# Designing a minibinder against the bacterial arginine repressor

Target, the bacterial arginine repressor: MSEGTNGAPASRAARQARIRDLVAAGHVSSQSELGQRLAEEGMAVSQGTLSRDLVEIGAVRGRDLEGNPCYTIPSGEHPSDVTTGSPAWTRLARLTRELCTGVQHNDSLVVLKTPPGAAQYFGSAIDKAGSAVILGTIAGDDTIALICARGIGADELADAFREMAETGAPAALLAHG

Starting binder: GITVEPEYDPEDDAVDVTAYDENGNELDVDADYEEADDYPGYRYYLIYYFENGEVRVFIFYVIIPAQ

This is the structural model for those sequences.
Amino acid sequence: MSEGTNGAPASRAARQARIRDLVAAGHVSSQSELGQRLAEEGMAVSQGTLSRDLVEIGAVRGRDLEGNPCYTIPSGEHPSDVTTGSPAWTRLARLTRELCTGVQHNDSLVVLKTPPGAAQYFGSAIDKAGSAVILGTIAGDDTIALICARGIGADELADAFREMAETGAPAALLAHG
Amino acid sequence: GITVEPEYDPEDDAVDVTAYDENGNELDVDADYEEADDYPGYRYYLIYYFENGEVRVFIFYVIIPAQ
Repeated sequence: MSEGTNGAPASRAARQARIRDLVAAGHVSSQSELGQRLAEEGMAVSQGTLSRDLVEIGAVRGRDLEGNPCYTIPSGEHPSDVTTGSPAWTRLARLTRELCTGVQHNDSLVVLKTPPGAAQYFGSAIDKAGSAVILGTIAGDDTIALICARGIGADELADAFREMAETGAPAALLAHG
Repeated sequence: GITVEPEYDPEDDAVDVTAYDENGNELDVDADYEEADDYPGYRYYLIYYFENGEVRVFIFYVIIPAQ
């Protein structure tokens, strides 16, 4: 009866609440570490489930004040704040701090540089944020070209990405035209 | 190079992905994913953080046959 499966698999809600607590404590540097901690508490799950859970609770990989990697949940903003705080927009800002290694522009295009292989991943975050100021995104291996929407200056969009790369916080331009 | 092995987990209705180096050692990677727009399946991103702070991302695609 109680062999090897003490505790049924945790409900999604219970598991996600525990992940939120672990991430909030500031001690999670990787999904593998998170999975080990959950397994120690009887909540063993696949990495695919962990990845889904982290996305659903709005957790993002960032850096602490000392520059060490850690998962965080952006604080102060409720995910359902429809005016400024969408989960996708907050995630984009965090990923920009982590993955954007350079920003250049000409009159109509912004060029973002990334680590090797990261351009499509970063570009997907840009697309999911759905900002009206970006008409389109083209990603290669380590380079992204952003096509500015009509009326948007490439210098303005570039500055927004530089700001996010420095702060990890959403830039106001990306919320509006 | 790097080898990836996707495995469907029917209990969680999720795809587990394990990555291995060229010697067969399992790599400690973070995974992220999105549903594909143009086929039934997923696009997976495996994010590898080197000890020196460098980052590399690997992309692979999982096609799930329709039931």

All structures and binding outcomes here are computational estimates, and none has been measured.

## Acidic side chains and the Tyr121 face

The first variant is D13N, on strand 2 of the binder, where Asp13 only grazes the target's Arg52. The predicted effect on binding is about neutral. Asn13 makes a backbone hydrogen bond to Arg52, which needs no particular side chain, so the charge seems to matter little in this pose. The starting design remains the current lead.

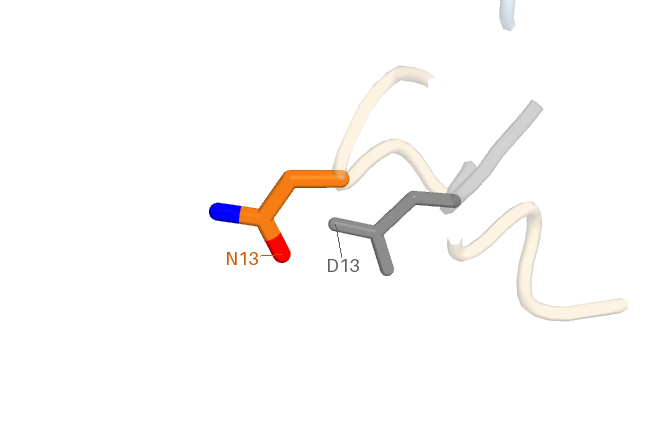
Close-up of D13N, with the old side chain gray and the new one orange; target residues, blue in these close-ups, are too distant to appear here. Throughout, dashed lines are the polar contacts of just the one model drawn; only those that persist from model to model count as bonds in the text.

D30N removes a charge from strand 3. Asp30 lies against the target's Gln31 and Tyr71, hydrogen bonding to the backbone of the first and to the second. The binder probably holds the target about as tightly as before. Asn30 trades these contacts for packing on the target's Arg61, while binder Asp32 and Tyr49 pick up the target's Val55 and Glu98, respectively. Gains may offset losses, and Asp30 stays.

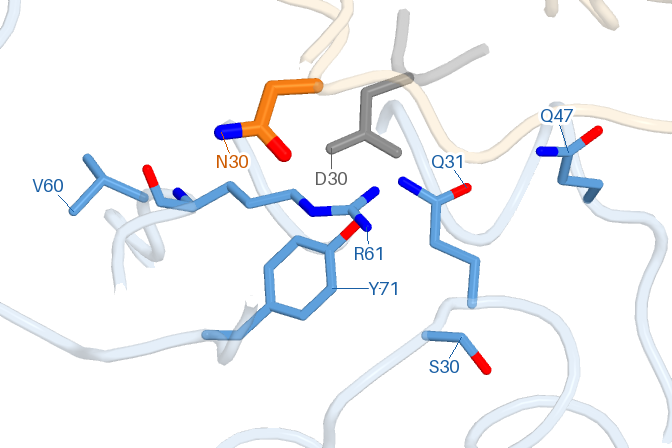
D30N with the target's Gln31, Arg61 and Tyr71.

D32I+V57Y+I59Y alters strands 3 and 5. Asp32 forms a salt bridge with the target's Arg91 and a hydrogen bond with its Tyr121. Val57 bonds backbone to backbone with the target's Pro116 and rests on Gly117, Ala118 and Tyr121, while Ile59 meets the target's Gln120. Placed in the current lead, these substitutions shift predicted binding unfavorably, and no reliable pose emerges. The lost charge pair or crowding by the tyrosines could be responsible.

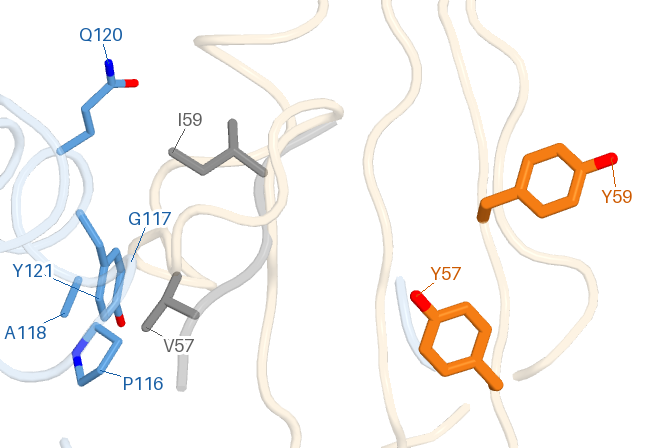
V57Y and I59Y laid onto the earlier pose, beside the target's Pro116, Ala118, Gln120 and Tyr121.

In D30E+Y45F+Y49N, Asp30 is again the partner of the target's Gln31 and Tyr71. On strand 4, Tyr45 leans on the target's Tyr121, and Tyr49 on its Arg61. This variant is a worse predicted binder than the current lead, with no trustworthy placement. A longer acid may overshoot its partners, and asparagine offers arginine less surface than a ring does, but the effects cannot be separated.

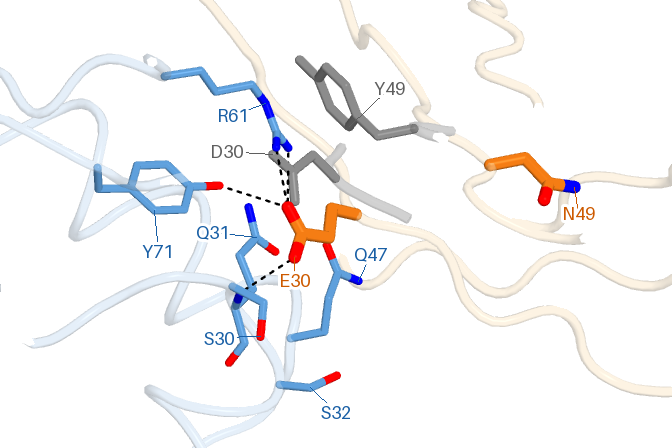
D30E and Y49N with the target's Gln31, Arg61 and Tyr71.

## The binder's sheet and the target's helices

Y44M replaces a strand 4 tyrosine that has no lasting contact with the target. The computed effect is favorable, and the variant becomes the current lead. Met44 has no lasting contact either, but binder Asp13 gains a salt bridge, and Tyr42 a hydrogen bond, with the target's Arg52. The benefit looks indirect: a flexible side chain may let the sheet settle differently.

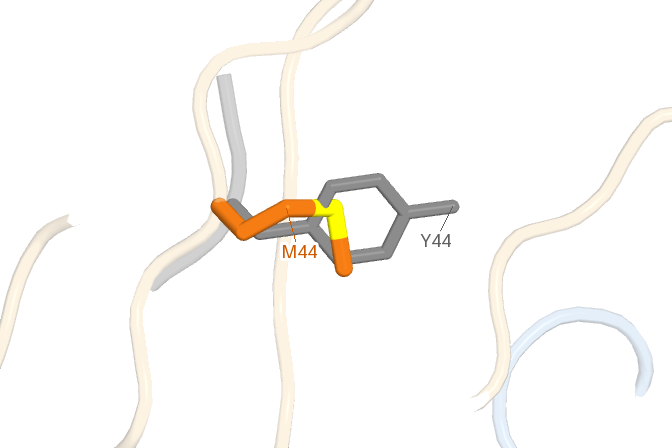
Y44M, with no target residue near enough to draw.

A14G+I47Q+V57A changes residues on strands 2, 4 and 5. Ala14 sits on the target's Gly48, Ile47 on its Tyr121, and Val57 on its stretch from Pro116 to Ala118 and on Tyr121. The binder is expected to hold the target far less tightly, and it cannot be placed with confidence. Each substitution removes nonpolar surface, and glycine and alanine also favor strands less than the residues they replace, so both packing and fold may suffer.

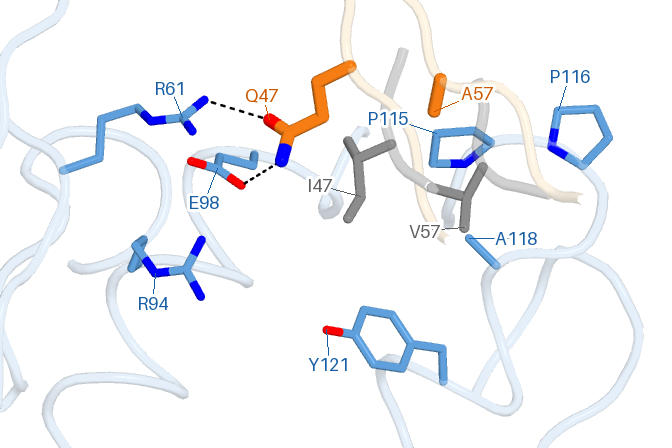
V57A and I47Q near the target's Pro116, Ala118 and Tyr121.

Next is A31S+V55L. Ala31, on strand 3, hydrogen bonds through its backbone to the target's Gln31, and Val55, on strand 5, touches the target's Pro115. In the current lead, the pair improves predicted binding greatly and is carried forward. Ser31 bonds through its backbone to the target's Gln31 and Ser51, and its hydroxyl reaches Gln47 and Ser51. Leu55 still meets Pro115.

The pose also shifts. Binder residues 12 to 14 make new contacts with the target's Arg52, while Asp32 lets go of the target's Arg91 and Tyr121, and Val29 of its Gln47. A small hydroxyl plausibly suits the polar site around Ser31, although Leu55 may share the credit.

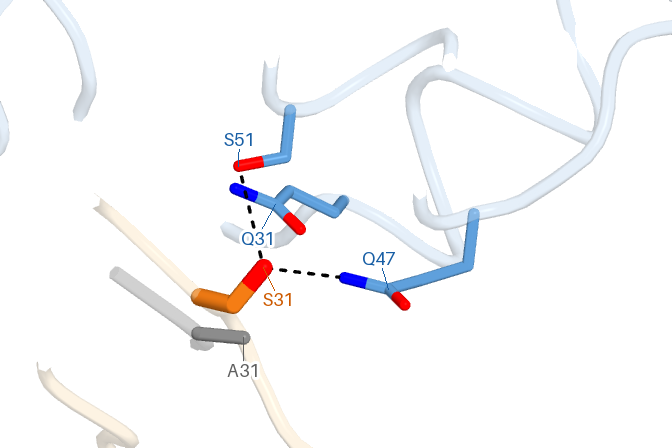
A31S with the target's Gln31, Gln47 and Ser51.

## Around the target's Arg61 and Arg52

Y48Q acts on strand 4, where Tyr48 now lies across the target's Arg61, Glu98 and Leu99 and hydrogen bonds to Glu98. The variant is modelled as binding about as well as the current lead, and it is not adopted. Gln48 hydrogen bonds to Arg61 and Glu98, and binder Leu46 and Val57 take over the packing on Leu99, though some contacts elsewhere lapse. An amide can both donate and accept hydrogen bonds, which may make up for the ring.

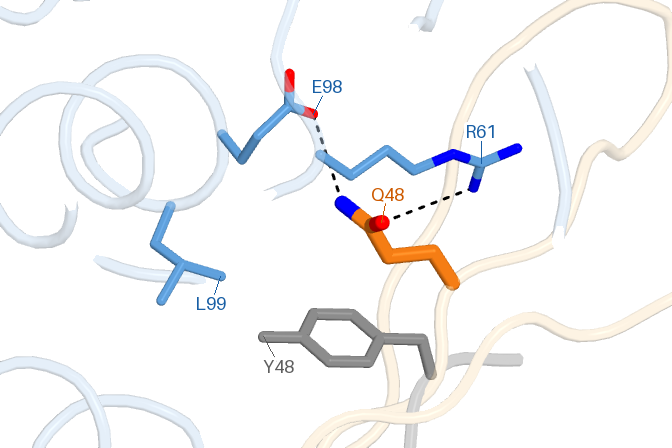
Y48Q with the target's Arg61, Glu98 and Leu99.

D13W+E35D+Y48Q combines that substitution with two others. Asp13 packs against the target's Arg52, with a salt bridge and a backbone hydrogen bond, while Glu35 on strand 3 has no persistent partner. The predicted effect is strongly unfavorable, and the pose is uncertain. Since Y48Q alone is tolerated, suspicion falls on the others, especially the bulky, uncharged tryptophan.

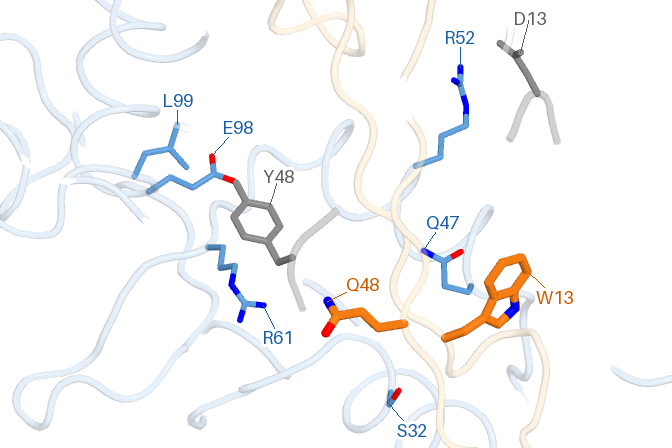
Y48Q and D13W laid onto the earlier pose, with the target's Arg52, Arg61, Glu98 and Leu99.

In V15Q+D28E, Val15 on strand 2 just brushes the target's Gln47 and Gly48, and Asp28, in a loop, hydrogen bonds to the target's Ser32. The binder probably grips the target less tightly. Gln15 remains peripheral, while Glu28 bonds to the target's Ser30 and rests on Ser32. These contacts do not explain the decline.

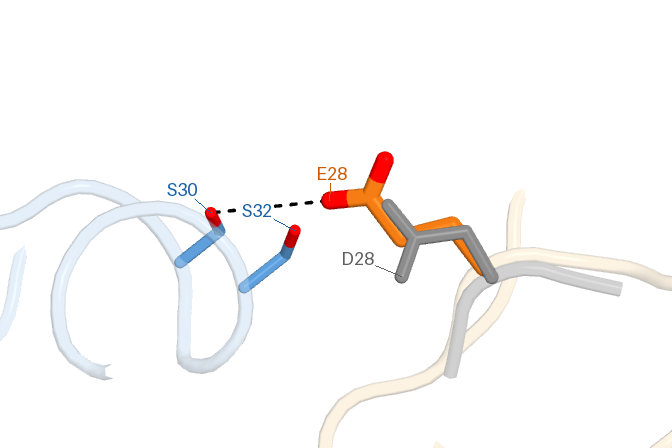
D28E with the target's Ser30 and Ser32.

D13W+E35D+Y61N again replaces the Asp13 that pairs with the target's Arg52. Neither Glu35 nor Tyr61, on strand 5, keeps up a target contact. Introduced into the current lead, the set weakens predicted binding sharply and gives no dependable pose. Both variants containing D13W+E35D fare badly. Disruption at Arg52 is the simplest inference, but E35D cannot be ruled out.

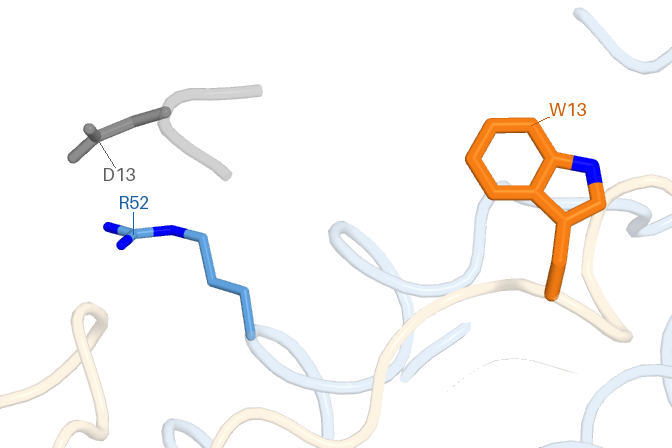
D13W laid onto the earlier pose, beside the target's Arg52.

P40Y+Y48Q+Y61N changes the Tyr48 that covers the target's Arg61, Glu98 and Leu99, along with loop residue Pro40 and Tyr61, neither steadily in contact. This variant is a better predicted binder and becomes the current lead. Gln48 hydrogen bonds to Arg61, while Tyr40 and Asn61 still lack regular partners.

Elsewhere, binder Asp32 regains its salt bridge with the target's Arg91 and no longer sits near the like charge of Glu98. Binder Tyr33 adds a backbone bond to Arg91, although Glu34 loses a hydrogen bond to the target's Tyr121 and Leu55 leaves its Pro115. Better charge pairing may explain the gain. Y48Q alone is about neutral, so the other substitutions presumably contribute, separately or in combination.

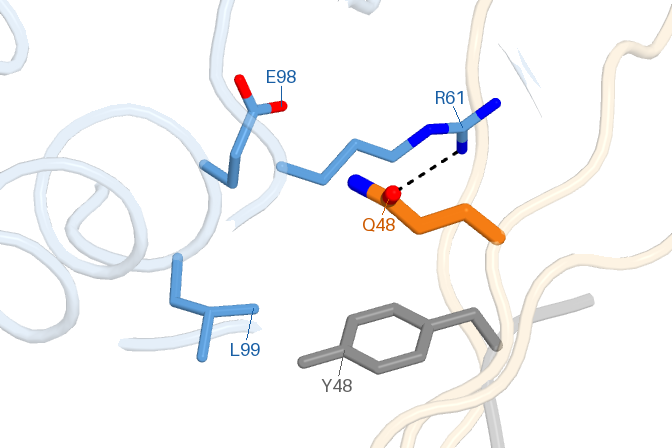
Y48Q with the target's Arg61, Glu98 and Leu99.

D12Y+V15S+D28Q includes loop residue Asp12, which forms a salt bridge with the target's Arg12, a hydrogen bond with its Thr49 and a backbone bond with its Arg52. Val15 only skims the target's Gln47 and Gly48, and Asp28 its Ser30 and Ser32. The computed effect is strongly unfavorable, with no credible pose. Losing the acid at position 12 is a likely cause, though the earlier variant at positions 15 and 28 also loses ground.

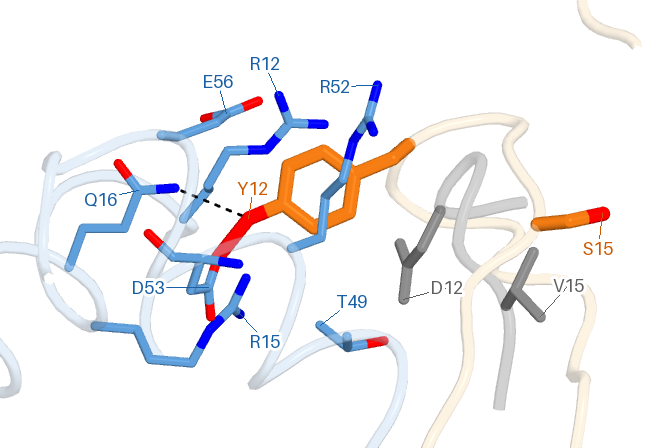
D12Y and V15S near the target's Arg12, Thr49 and Arg52.

## Position 44 and the Tyr121 helix

M44Y restores the original tyrosine. In the present pose, Met44 lies against the target's Gln120 and Tyr121. The binder is expected to bind less tightly, so methionine stays. Tyr44 keeps those contacts and reaches the target's Ser124, to which binder Glu35 gains a backbone bond. However, binder Tyr33 loses its backbone bond to Tyr121, and Glu34 its hydrogen bond to Ser124 and packing on the target's Arg91. The rigid ring may displace strand 3, so a side chain can touch more while its neighbors lose their hold.

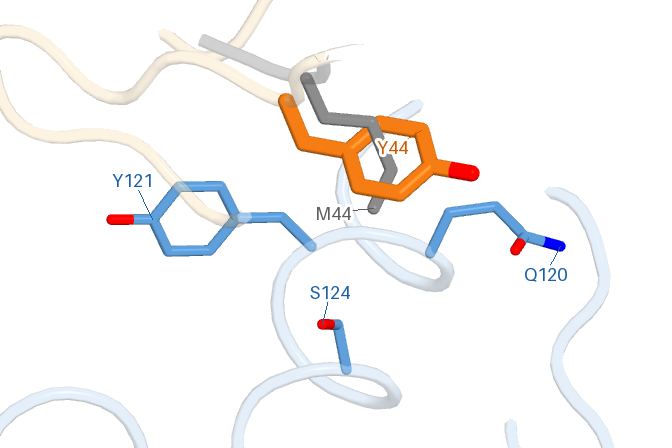
M44Y with the target's Gln120, Tyr121 and Ser124.

M44L+I59M changes that same methionine along with Ile59, which covers the target's Gly117, Ala118 and Tyr121. Placed in the current lead, the pair greatly weakens predicted binding. Leu44 makes only a backbone bond to Tyr121, and Met59 packs on Tyr121 alone. Binder Val57 picks up Ala118, but Tyr33 loses its backbone bond to Tyr121 and Glu34 leaves the target's Ser124. Shape appears to matter here as well as hydrophobicity, though neither substitution is tested alone.

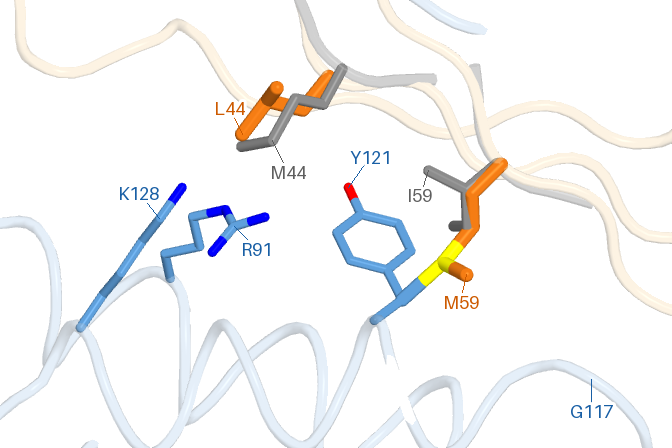
I59M and M44L, with the old binder laid onto the new pose, near the target's Arg91, Gly117, Tyr121 and Lys128.

S31A+M44Y reverts both Ser31, which bonds to the target's Gln31, Gln47 and Ser51, and Met44, beside the target's Gln120 and Tyr121. The variant is a far worse predicted binder than the current lead. Ala31 retains only the backbone bond to Gln31. Tyr44 hydrogen bonds to Gln120 and spreads over the helix, while binder Tyr33 loses its backbone bonds to the target's Arg91 and Tyr121. The decline exceeds that of M44Y alone, which supports a role for the serine hydroxyl.

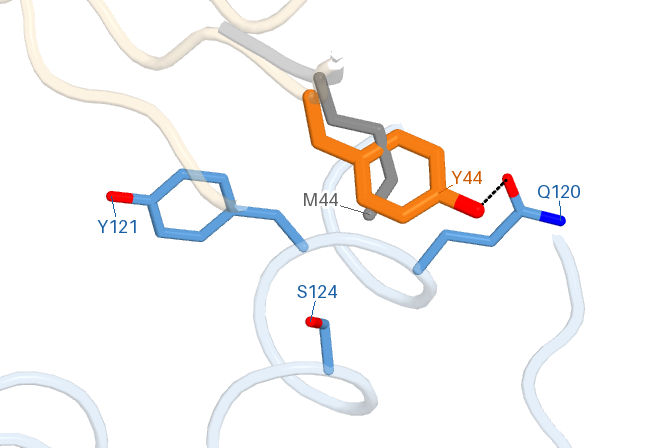
M44Y with the target's Gln120, Tyr121 and Ser124.

## What this target wants

The best design carries A31S+P40Y+Y44M+Y48Q+V55L+Y61N. It is predicted to bind far better than the starting design, with a confidently modelled interface.

Its sequence: GITVEPEYDPEDDAVDVTAYDENGNELDVDSDYEEADDYYGYRMYLIQYFENGELRVFIFNVIIPAQ

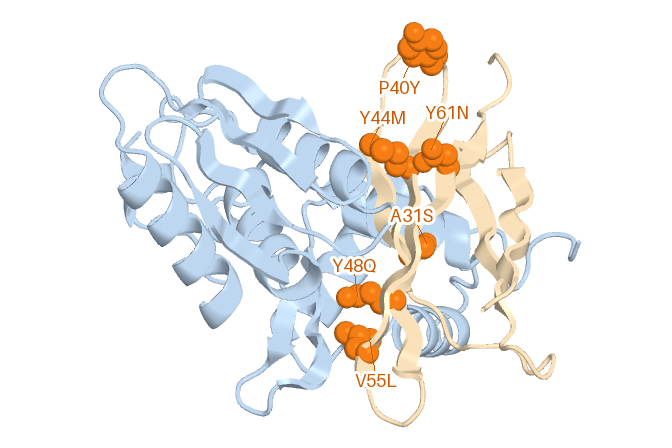
The final complex, with the target pale blue, the binder pale orange and the side chains that differ from the start as orange spheres.

The predictions favor acids facing the target's basic residues: binder Asp12 at Arg12, Asp13 at Arg52, Asp30 at Arg61, Asp32 at Arg91, and Glu34 at Arg91 and Lys128. Their individual worth is less certain, since asparagine is tolerated at position 13 or 30 in the starting pose.

They also favor a small hydroxyl at binder position 31, bonding to the target's Gln47 and Ser51, and a strand 3 seated so that the Tyr33 backbone reaches the target's Arg91 and Tyr121. Around Tyr121 and Leu99, the preferred design uses aliphatic side chains: flexible Met44, with Leu46, Val57 and Ile59. Binder Gln48 supplies a polar partner for the target's Arg61, while Phe50 and Leu55 rest on its Pro69.

The predictions disfavor tyrosine at binder position 44 and a return to alanine at 31. With less certainty, because these substitutions come in groups, they also argue against large aromatics in place of Asp12 or Asp13, and against shrinking or reshaping the nonpolar side chains that meet the target's Tyr121.